Side-chain replacements in a nanobody against an Aspergillus A/B barrel protein

An aspartate on a helix of the Aspergillus stress-response A/B barrel domain-containing protein marked the site studied here, which extended across neighboring helices and onto several strands. The binder was a 126-residue nanobody. All complexes were computer models, and every binding outcome was predicted from them rather than measured.

Target sequence: MTVVRIETWDFKADVPTASIKEMCDRYLALKKELPFILSFTGGLSWEMFEDSRQRVVFVIEFENQDDLNRYIDDPTHVALEMNMGSDAVTEGVRNNQYTNGFWG

Starting nanobody: QVQLVESGGGLVQAGGSLRLSCAASGRTDSIRYMGWFRQAQGKEREFVATIYLKGGLTYYTNSVKGRFTISRDDATNTVYLQMNSLKPEDTAIYYCAAKLNRYDSGFFRTDGYDYWGQGTQVTVSS

Structure prediction before any mutation:
């Protein structure tokens, strides 16, 4: 069974959408650099916030937990998430992991 | 368990420098990030800087970039915060923190860190 990681990234209201797209394009490009990643997709959430933050959601799939750990510890990944963190709403950066197909 | 002990705080005039130290002991091989947070009187604890111990990458909050430098000494399990060009608004209790959780991207959030030191006071006079 594969492993799925969901990353939620909220960006501050004053961050231009074009800048968010640029950062997200660089993040999605990790799929090419890390060929063990089975799938790496993402998009701007449909959620609307009173403070005008913009939420991006990434869905990343791995063959197993070892590959998830390889992604998490990858220096390019760490550098990219640090860069995104500078424009992030701190409380809106959350992650979840689960085993795909657990329900059958 | 991880224990963290800060030192190096004190009183300094604006424009001056201080170097904070944080010595880690216990299960230090499991630490992924060591960072500094600060809390001014009447305010919430805020992120200052962190270092990713498995690669040496560093990250700073915008207000301290170019003035503060975080570094480490692996031989002594000690992390330093060199604070230059200090301003009165840098006055706070400075806390060292260790992050062990692999699956959380919260290297800049207080709740992303698992162990905390007792803090050291930094006071910058005008």
């Amino acid at each position: 069974m594969t492993v799925v990681r969901i990353e939620t990234w909220d960006f501050k209201a004053d961050v231009p959408t074009a800048s968010i797209k640029e950062m997200c394009d660089r993040y999605l490009a990790l799929k090419k650099e890390l060929p063990f990643i089975l799938s790496f997709t993402g998009g701007l959430s449909w959620e609307m916030f009173e403070d005008s933050r913009q939420r991006v959601v990434f869905v990343i799939e791995f063959e197993n937990q070892d590959d998830l750990n390889r992604y998490i510890d990858d220096p390019t990944h760490v550098a990219l998430e640090m860069n995104m963190g500078s424009d992030a709403v701190t409380e809106g950066v959350r992650n979840n992991q689960y085993t795909n197909g657990f329900w059958g | 368990q991880v224990q963290l002990v800060e030192s190096g705080g004190g009183l300094v005039q604006a424009g001056g420098s201080l170097r904070l130290s944080c010595a880690a002991s216990g299960r230090t091989d499991s630490i992924r990030y060591m960072g500094w947070f600060r809390q001014a009187q009447g305010k919430e604890r805020e992120f200052v800087a962190t270092i990713y111990l498995k690669g040496g990458l560093t990250y700073y909050t915008n207000s301290v970039k170019g003035r503060f430098t975080i570094s480490r000494d692996d031989a002594t399990n000690t992390v330093y915060l060199q604070m230059n060009s200090l301003k009165p608004e840098d006055t706070a209790i400075y806390y060292c923190a260790a992050k062990l959780n692999r699956y959380d991207s919260g290297f800049f959030r207080t709740d992303g860190y698992d162990y905390w030191g007792q803090g050291t006071q930094v006071t910058v006079s005008s």

Residues were numbered sequentially along each chain, without an antibody numbering scheme. The starting nanobody reached that aspartate, target Asp73, with all three binding loops: Arg32 in CDR1, Tyr52 in CDR2 and Arg102 in CDR3. Each design was made from and compared with the working design, the best found up to that point. All replacements were in the nanobody.

The first design was Tyr59Arg/Arg109Trp. In CDR2, Tyr59 had rested on target Met82 and Ser86 and hydrogen-bonded to the Ser86 backbone. In CDR3, Arg109 had touched target Thr90 and bonded to the Val93 backbone, close to the like-charged Arg94. The pair was predicted to be tolerated, without gain, and was not kept. Arg59 retained only Met82, while Trp109 covered target Ala88, Val89, Thr90 and Val93 and bonded to Thr90, so a loss and a gain may have canceled.

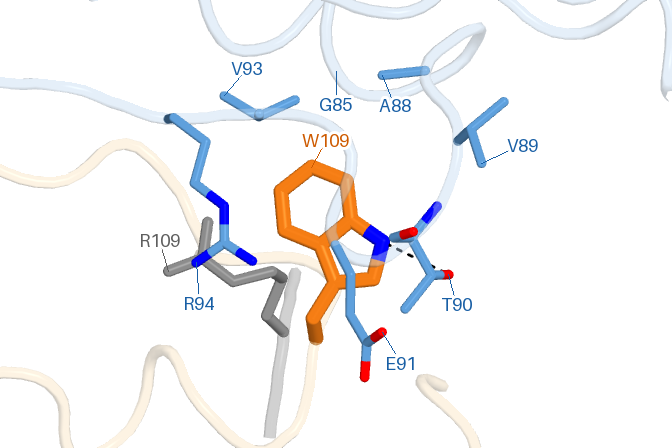
Arg109Trp near target Ala88, Val89, Thr90 and Val93, with the old side chain gray, the new one orange and target residues blue. The close-ups each come from a single predicted structure, whose polar contacts are dashed; a bond that most other predictions lack is treated as absent in the text.

Tyr33Phe/Tyr52Asp altered two tyrosines. Tyr33 had hydrogen-bonded to target Glu81 and touched Met82, and Tyr52 had bonded to Asp73 and lain against Val78. This design was predicted to destabilize the complex and could not be placed reliably. An acid facing Asp73 was a plausible cause, although the lost hydroxyl at position 33 may also have mattered.

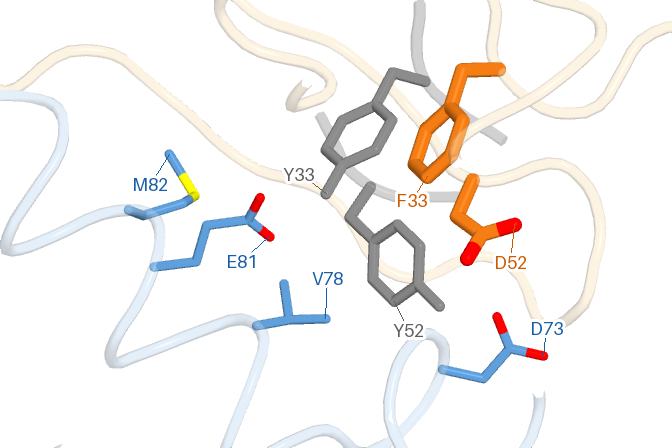
Tyr33Phe/Tyr52Asp with target Asp73, Val78, Glu81 and Met82.

In Ser105Gly/Arg109Asp, the CDR3 serine that bonded to target Arg5, Glu81 and Asn95 was replaced along with the arginine beside Thr90. The combination was predicted to be severely damaging, and no dependable binding mode emerged. Glycine could not supply the serine's side-chain bonds, and aspartate may have sat poorly near target Glu91.

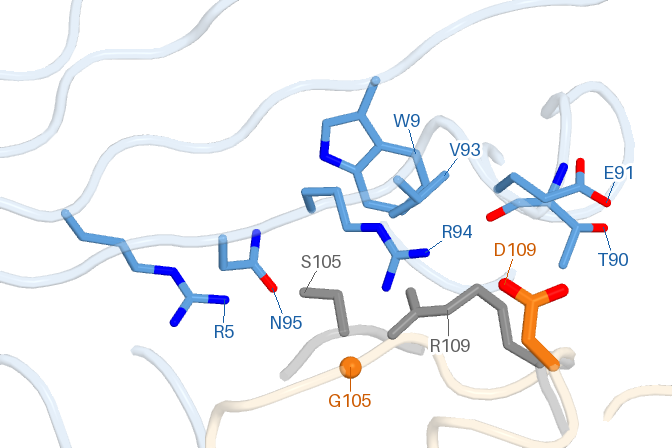
Ser105Gly/Arg109Asp, overlaid on the earlier pose, with target Arg5, Thr90, Glu91 and Asn95.

Arg32His/Asp111Glu changed an arginine that formed a salt bridge with target Asp73 and a CDR3 aspartate that only grazed target Arg94. The design was level with the working design by the score and was set aside. His32 hardly reached Asp73, and Glu111 made no lasting contact, suggesting that this salt bridge was dispensable here.

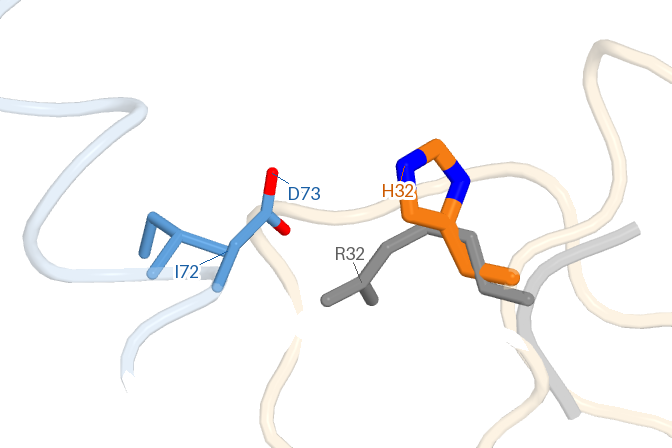
Arg32His beside target Ile72 and Asp73.

Tyr52Leu/Arg109Asp removed the ring on target Val78, its bond to Asp73, and the arginine at Thr90 and Val93. These replacements were expected to hurt, and the binder's position became uncertain. Leucine may have been a poor substitute for the flat ring, but its effect could not be separated from that of Asp109.

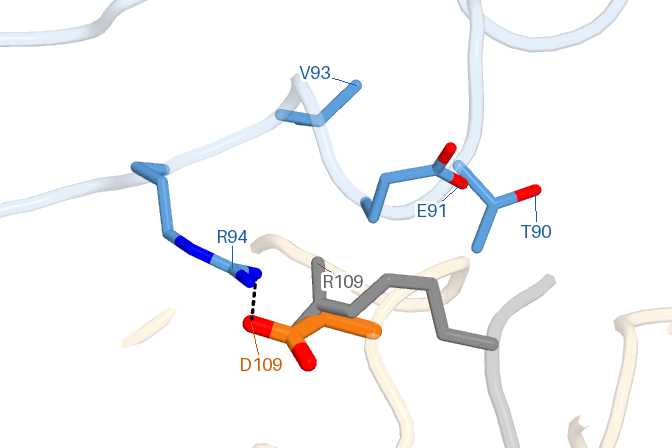
Arg109Asp with target Thr90, Glu91, Val93 and Arg94.

Tyr103Gln/Arg109Asp paired the same aspartate with a change earlier in CDR3. Tyr103 had hydrogen-bonded to target Gln65 and Asn69, bonded through its backbone to Arg5, and nestled against Leu68, Ile72 and Gln97. The result was far inferior by the score, with no trustworthy model of the interface. Glutamine probably lacked the surface to cover Leu68 and Ile72, though Asp109 again confounded the comparison.

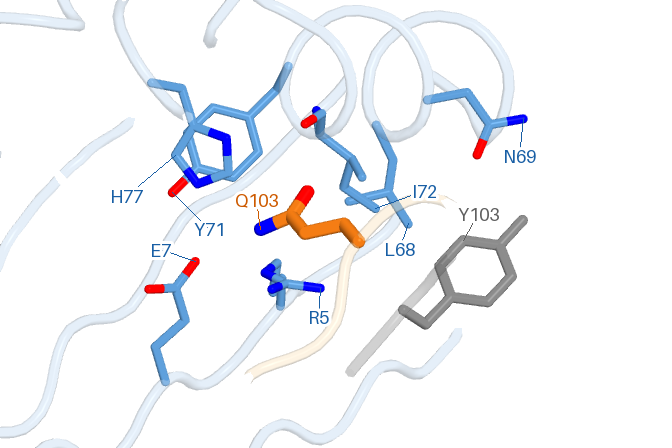
Tyr103Gln, overlaid on the earlier pose, near target Arg5, Leu68, Asn69 and Ile72.

Arg102Ile/Tyr103Val replaced that tyrosine and its neighbor, which had lain along target Asn69 and Ile72 and formed a salt bridge with Asp73. The pair was predicted to be damaging and left the docking unresolved. Short, branched hydrocarbon side chains could provide neither the charge nor the hydrogen bonds that this partly polar helix seemed to favor.

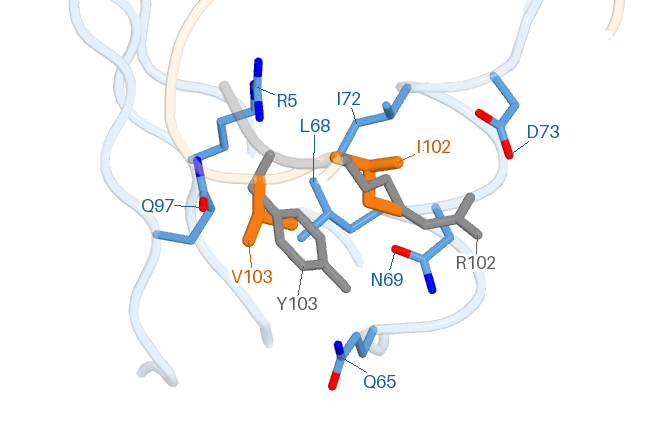
Arg102Ile/Tyr103Val with target Gln65, Leu68, Asn69, Ile72 and Asp73.

Tyr52Phe/Ser105Met removed the hydroxyl that bonded to target Asp73 and the one that bonded to Arg5, Glu81 and Asn95. This was predicted to stabilize the complex, and it became the working design. Phe52 lay against Asp73 and Val78, and binder Lys54 now touched Asp73. Met105 found no consistent partner, however, and binder Tyr33 lost its bond to Glu81 and its close contact with Met82. The contacts did not readily explain the gain.

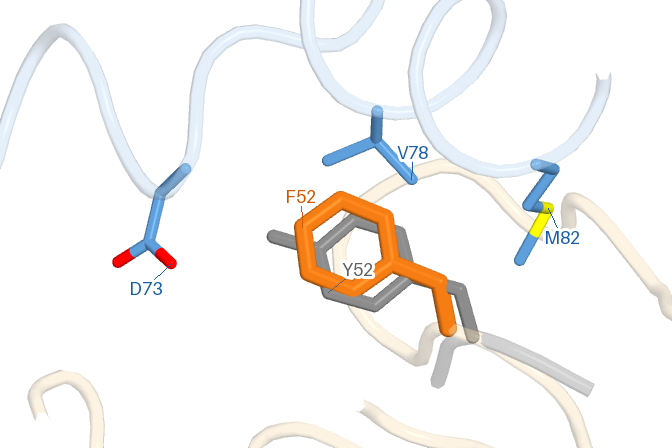
Tyr52Phe with target Asp73, Val78 and Met82.

Leu57Trp enlarged a CDR2 side chain seated on target Val78, Ala79 and Met82. It was predicted to destabilize the complex greatly, and the binder could not be positioned with confidence. The rigid indole was probably too bulky for this stretch of helix.

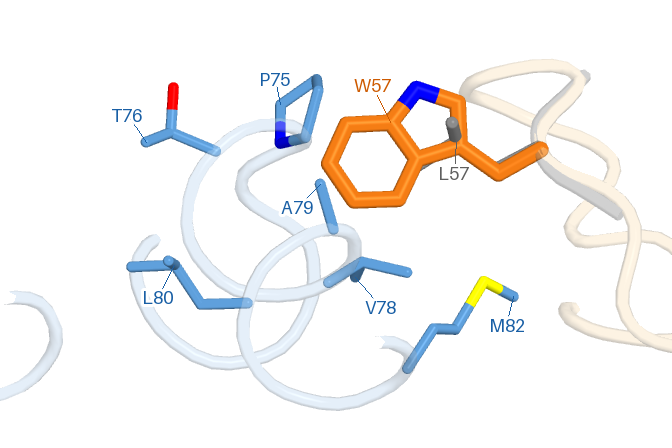
Leu57Trp, overlaid on the earlier pose, near target Val78, Ala79 and Met82.

Gly55Ala added a methyl group at a CDR2 position that had made no regular target contact. The replacement was predicted to be highly advantageous and was carried forward. Ala55 touched target Pro75, binder Lys54 now bonded to the Asp73 backbone, and binder Tyr59 gained contact and a hydrogen bond with the Gly85 backbone. Alanine probably both filled a small gap and steadied the loop, since it permits fewer conformations than glycine.

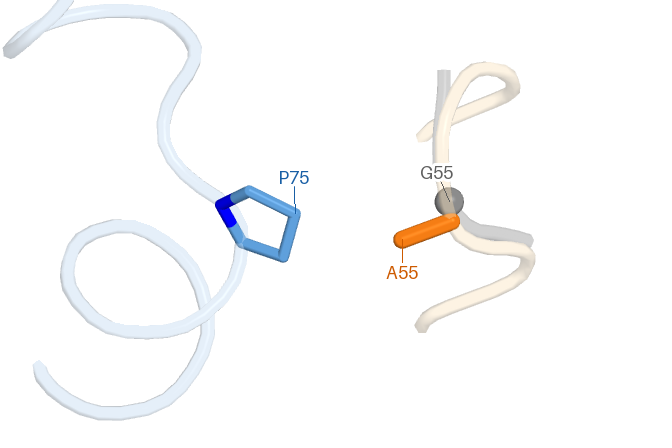
Gly55Ala beside target Pro75.

Phe52Arg/Asp104Asn changed the ring on target Asp73 and Val78 and a CDR3 residue whose backbone bonded to target Asn95. The design was expected to hurt considerably. Asn104 kept a backbone bond to Asn95 and Arg52 formed a salt bridge with Asp73, but Arg52 left Val78 and the binder shifted. Its Arg32 and Lys54 lost their bonds to Asp73, and Ala55 left Pro75. The new charge pair apparently could not compensate for the disturbed fit.

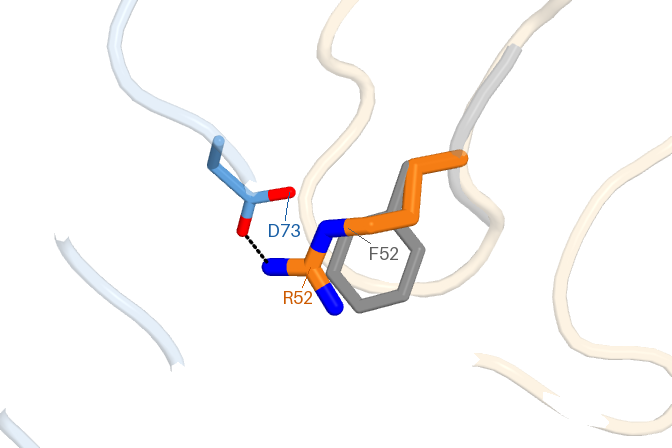
Phe52Arg beside target Asp73, with the old binder overlaid on the new pose.

Arg32Asn/Phe107Thr replaced the CDR1 partner of target Asp73 and a CDR3 ring lying on Glu81 and Met82. A large destabilization was predicted, with no reliable arrangement of the complex. Because histidine had been tolerated at position 32, loss of the aromatic cover over Met82 was the likelier cause, though it was not tested alone.

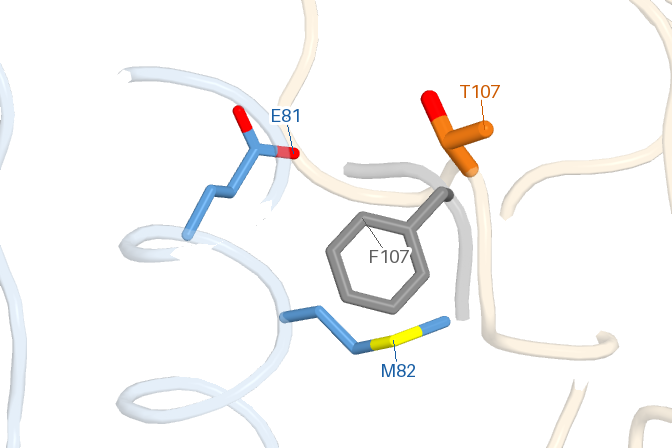
Phe107Thr with target Glu81 and Met82.

Leu57Arg introduced a charge where leucine now touched target Pro75, Val78, Ala79 and Met82. It was predicted to be very damaging, and the binding mode was again undefined. Together with the tryptophan result, this suggested that the patch suited a nonpolar side chain of moderate size.

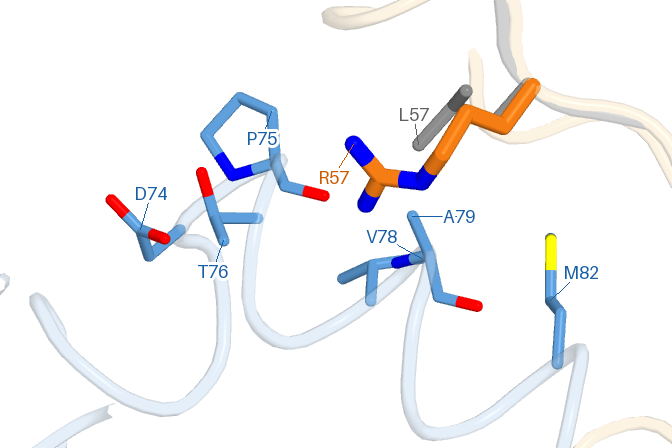
Leu57Arg, overlaid on the earlier pose, near target Pro75, Val78, Ala79 and Met82.

Tyr33Met replaced a CDR1 ring that by now only brushed target Val78, Glu81 and Met82. By the score it was markedly inferior, and it yielded no convincing pose. Such faint contacts did not explain the loss; the tyrosine may instead have supported the neighboring loops.

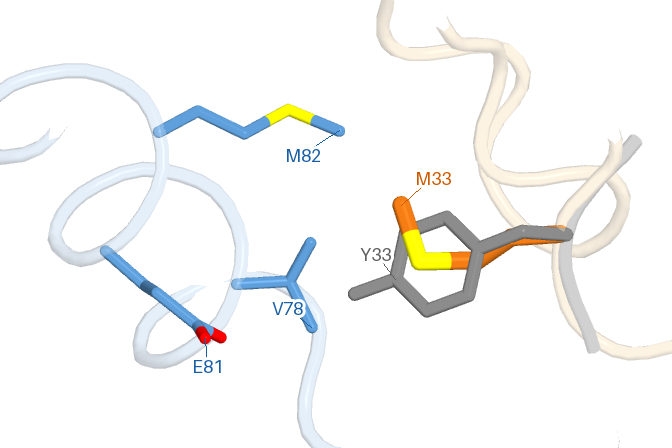
Tyr33Met with target Val78, Glu81 and Met82.

Arg32His/Phe52Leu altered the salt bridge to target Asp73 and the ring spanning Asp73 and Val78. The pair was predicted to destabilize the complex substantially. His32 hydrogen-bonded to Asp73, but Leu52 did not reach Val78, and binder Lys54, Ala55 and Leu57 lost their holds on Asp73, Pro75 and Val78, respectively. The earlier tolerance of His32 pointed to leucine as the main cause.

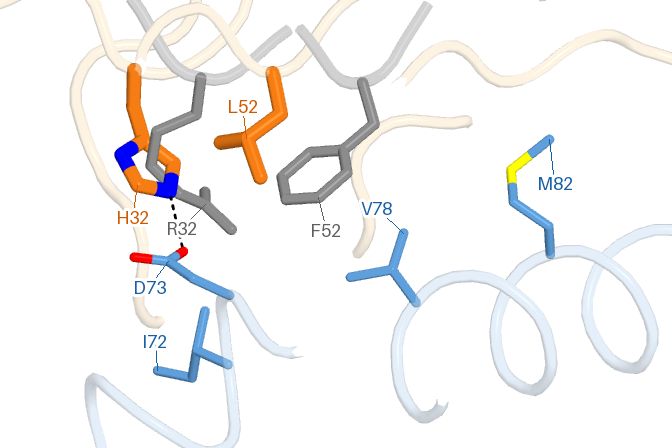
Arg32His/Phe52Leu with target Ile72, Asp73, Val78 and Met82.

Phe52Tyr restored the original hydroxyl to the ring on target Asp73 and Val78. It was predicted to be tolerated, with no appreciable change, and phenylalanine was retained. Tyr52 stayed on Val78 and bonded to the Asp73 backbone, while binder Met105 reached target Glu7 and Trp9. The ring seemed to matter more than the hydroxyl, hinting that Met105 had contributed to the earlier paired gain.

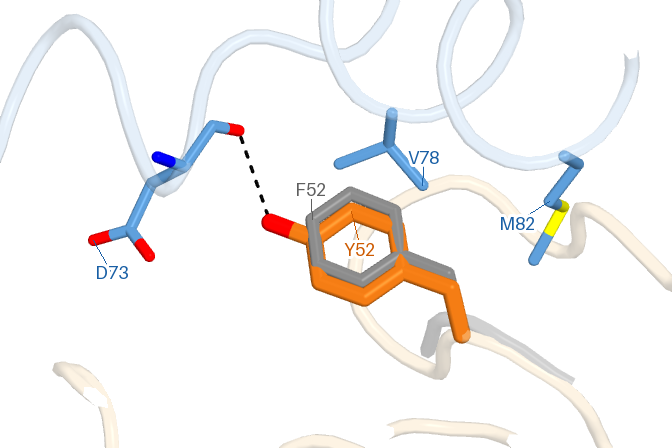
Phe52Tyr with target Asp73, Val78 and Met82.

Asp104Gly/Arg109Gln removed two charges from CDR3. Asp104 had bonded through its backbone to target Asn95, and Arg109 had by now bonded to the backbones of Thr90 and Glu91 while remaining near Arg94. The pair was expected to help and was adopted as the working design. Gly104 preserved the Asn95 bond, and Gln109 bonded to the backbones of Thr90 and Val93. A neutral amide may have relieved repulsion from Arg94 while still satisfying the backbone, but glycine's share was unknown.

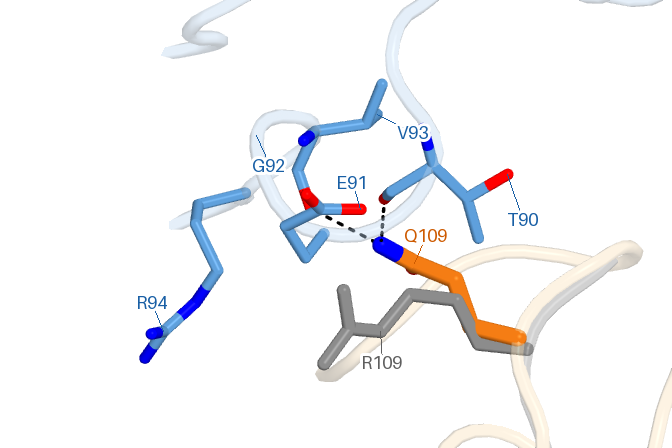
Arg109Gln with target Thr90, Glu91, Val93 and Arg94.

Phe52Ile put a branched side chain in place of the ring against target Asp73 and Val78. It was predicted to be strongly damaging. Ile52 touched only Asp73, and the binder moved, breaking the bonds from its Arg32 and Lys54 to Asp73 and parting Ala55 from Pro75. As with arginine and leucine, failure to span Val78 appeared to unseat CDR2.

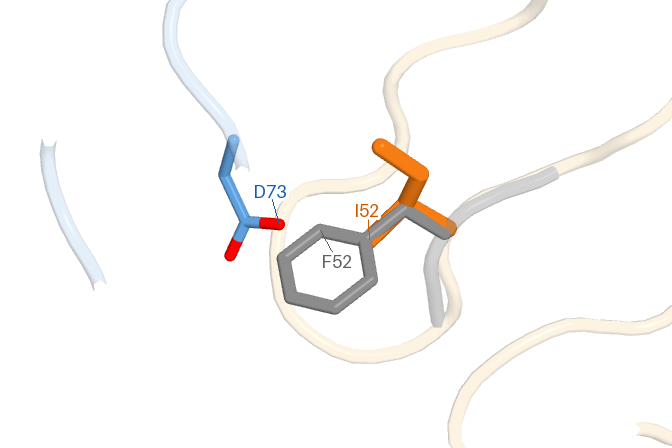
Phe52Ile beside target Asp73, with the old binder overlaid on the new pose.

The best design overall carried Tyr52Phe/Gly55Ala/Asp104Gly/Ser105Met/Arg109Gln. It was far superior to the starting nanobody by the score, and its interface was modeled with confidence.

Final nanobody: QVQLVESGGGLVQAGGSLRLSCAASGRTDSIRYMGWFRQAQGKEREFVATIFLKAGLTYYTNSVKGRFTISRDDATNTVYLQMNSLKPEDTAIYYCAAKLNRYGMGFFQTDGYDYWGQGTQVTVSS

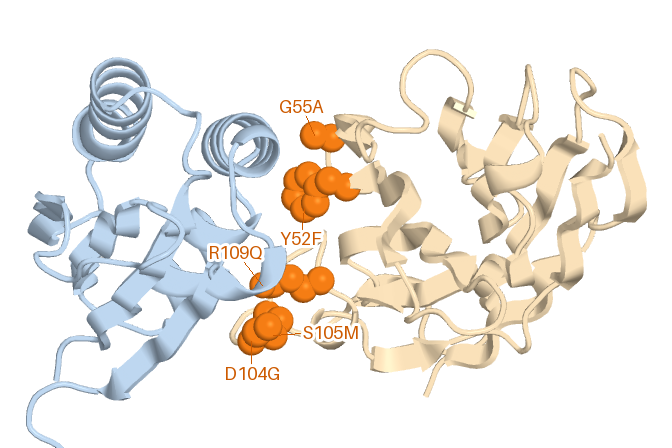
The final complex, with the target pale blue, the binder pale orange and side chains that differ from the start as orange spheres.

Against this target, the predictions favored close, largely nonpolar packing of CDR2 on the surface from target Asp73 to Met82. This called for phenylalanine or tyrosine at binder position 52, alanine at 55 against Pro75, and leucine at 57, with Tyr33 retained nearby. In CDR3 they favored keeping Arg102 at target Asp73, Tyr103 on Leu68 and Ile72, and Phe107 on Met82, although these were tested only in paired replacements. Binder Tyr59 and the untested Phe108 extended the packing toward target Gly85 and Val93. The favored combinations also placed methionine at 105, glycine at 104 and a neutral hydrogen-bonding glutamine at 109, near target Arg94. The predictions argued against nonaromatic residues at 52, even one offering a salt bridge, against bulk or positive charge at 57, and against methionine at 33. Aspartate at 109 was also suspect, since every design containing it was predicted to be inferior.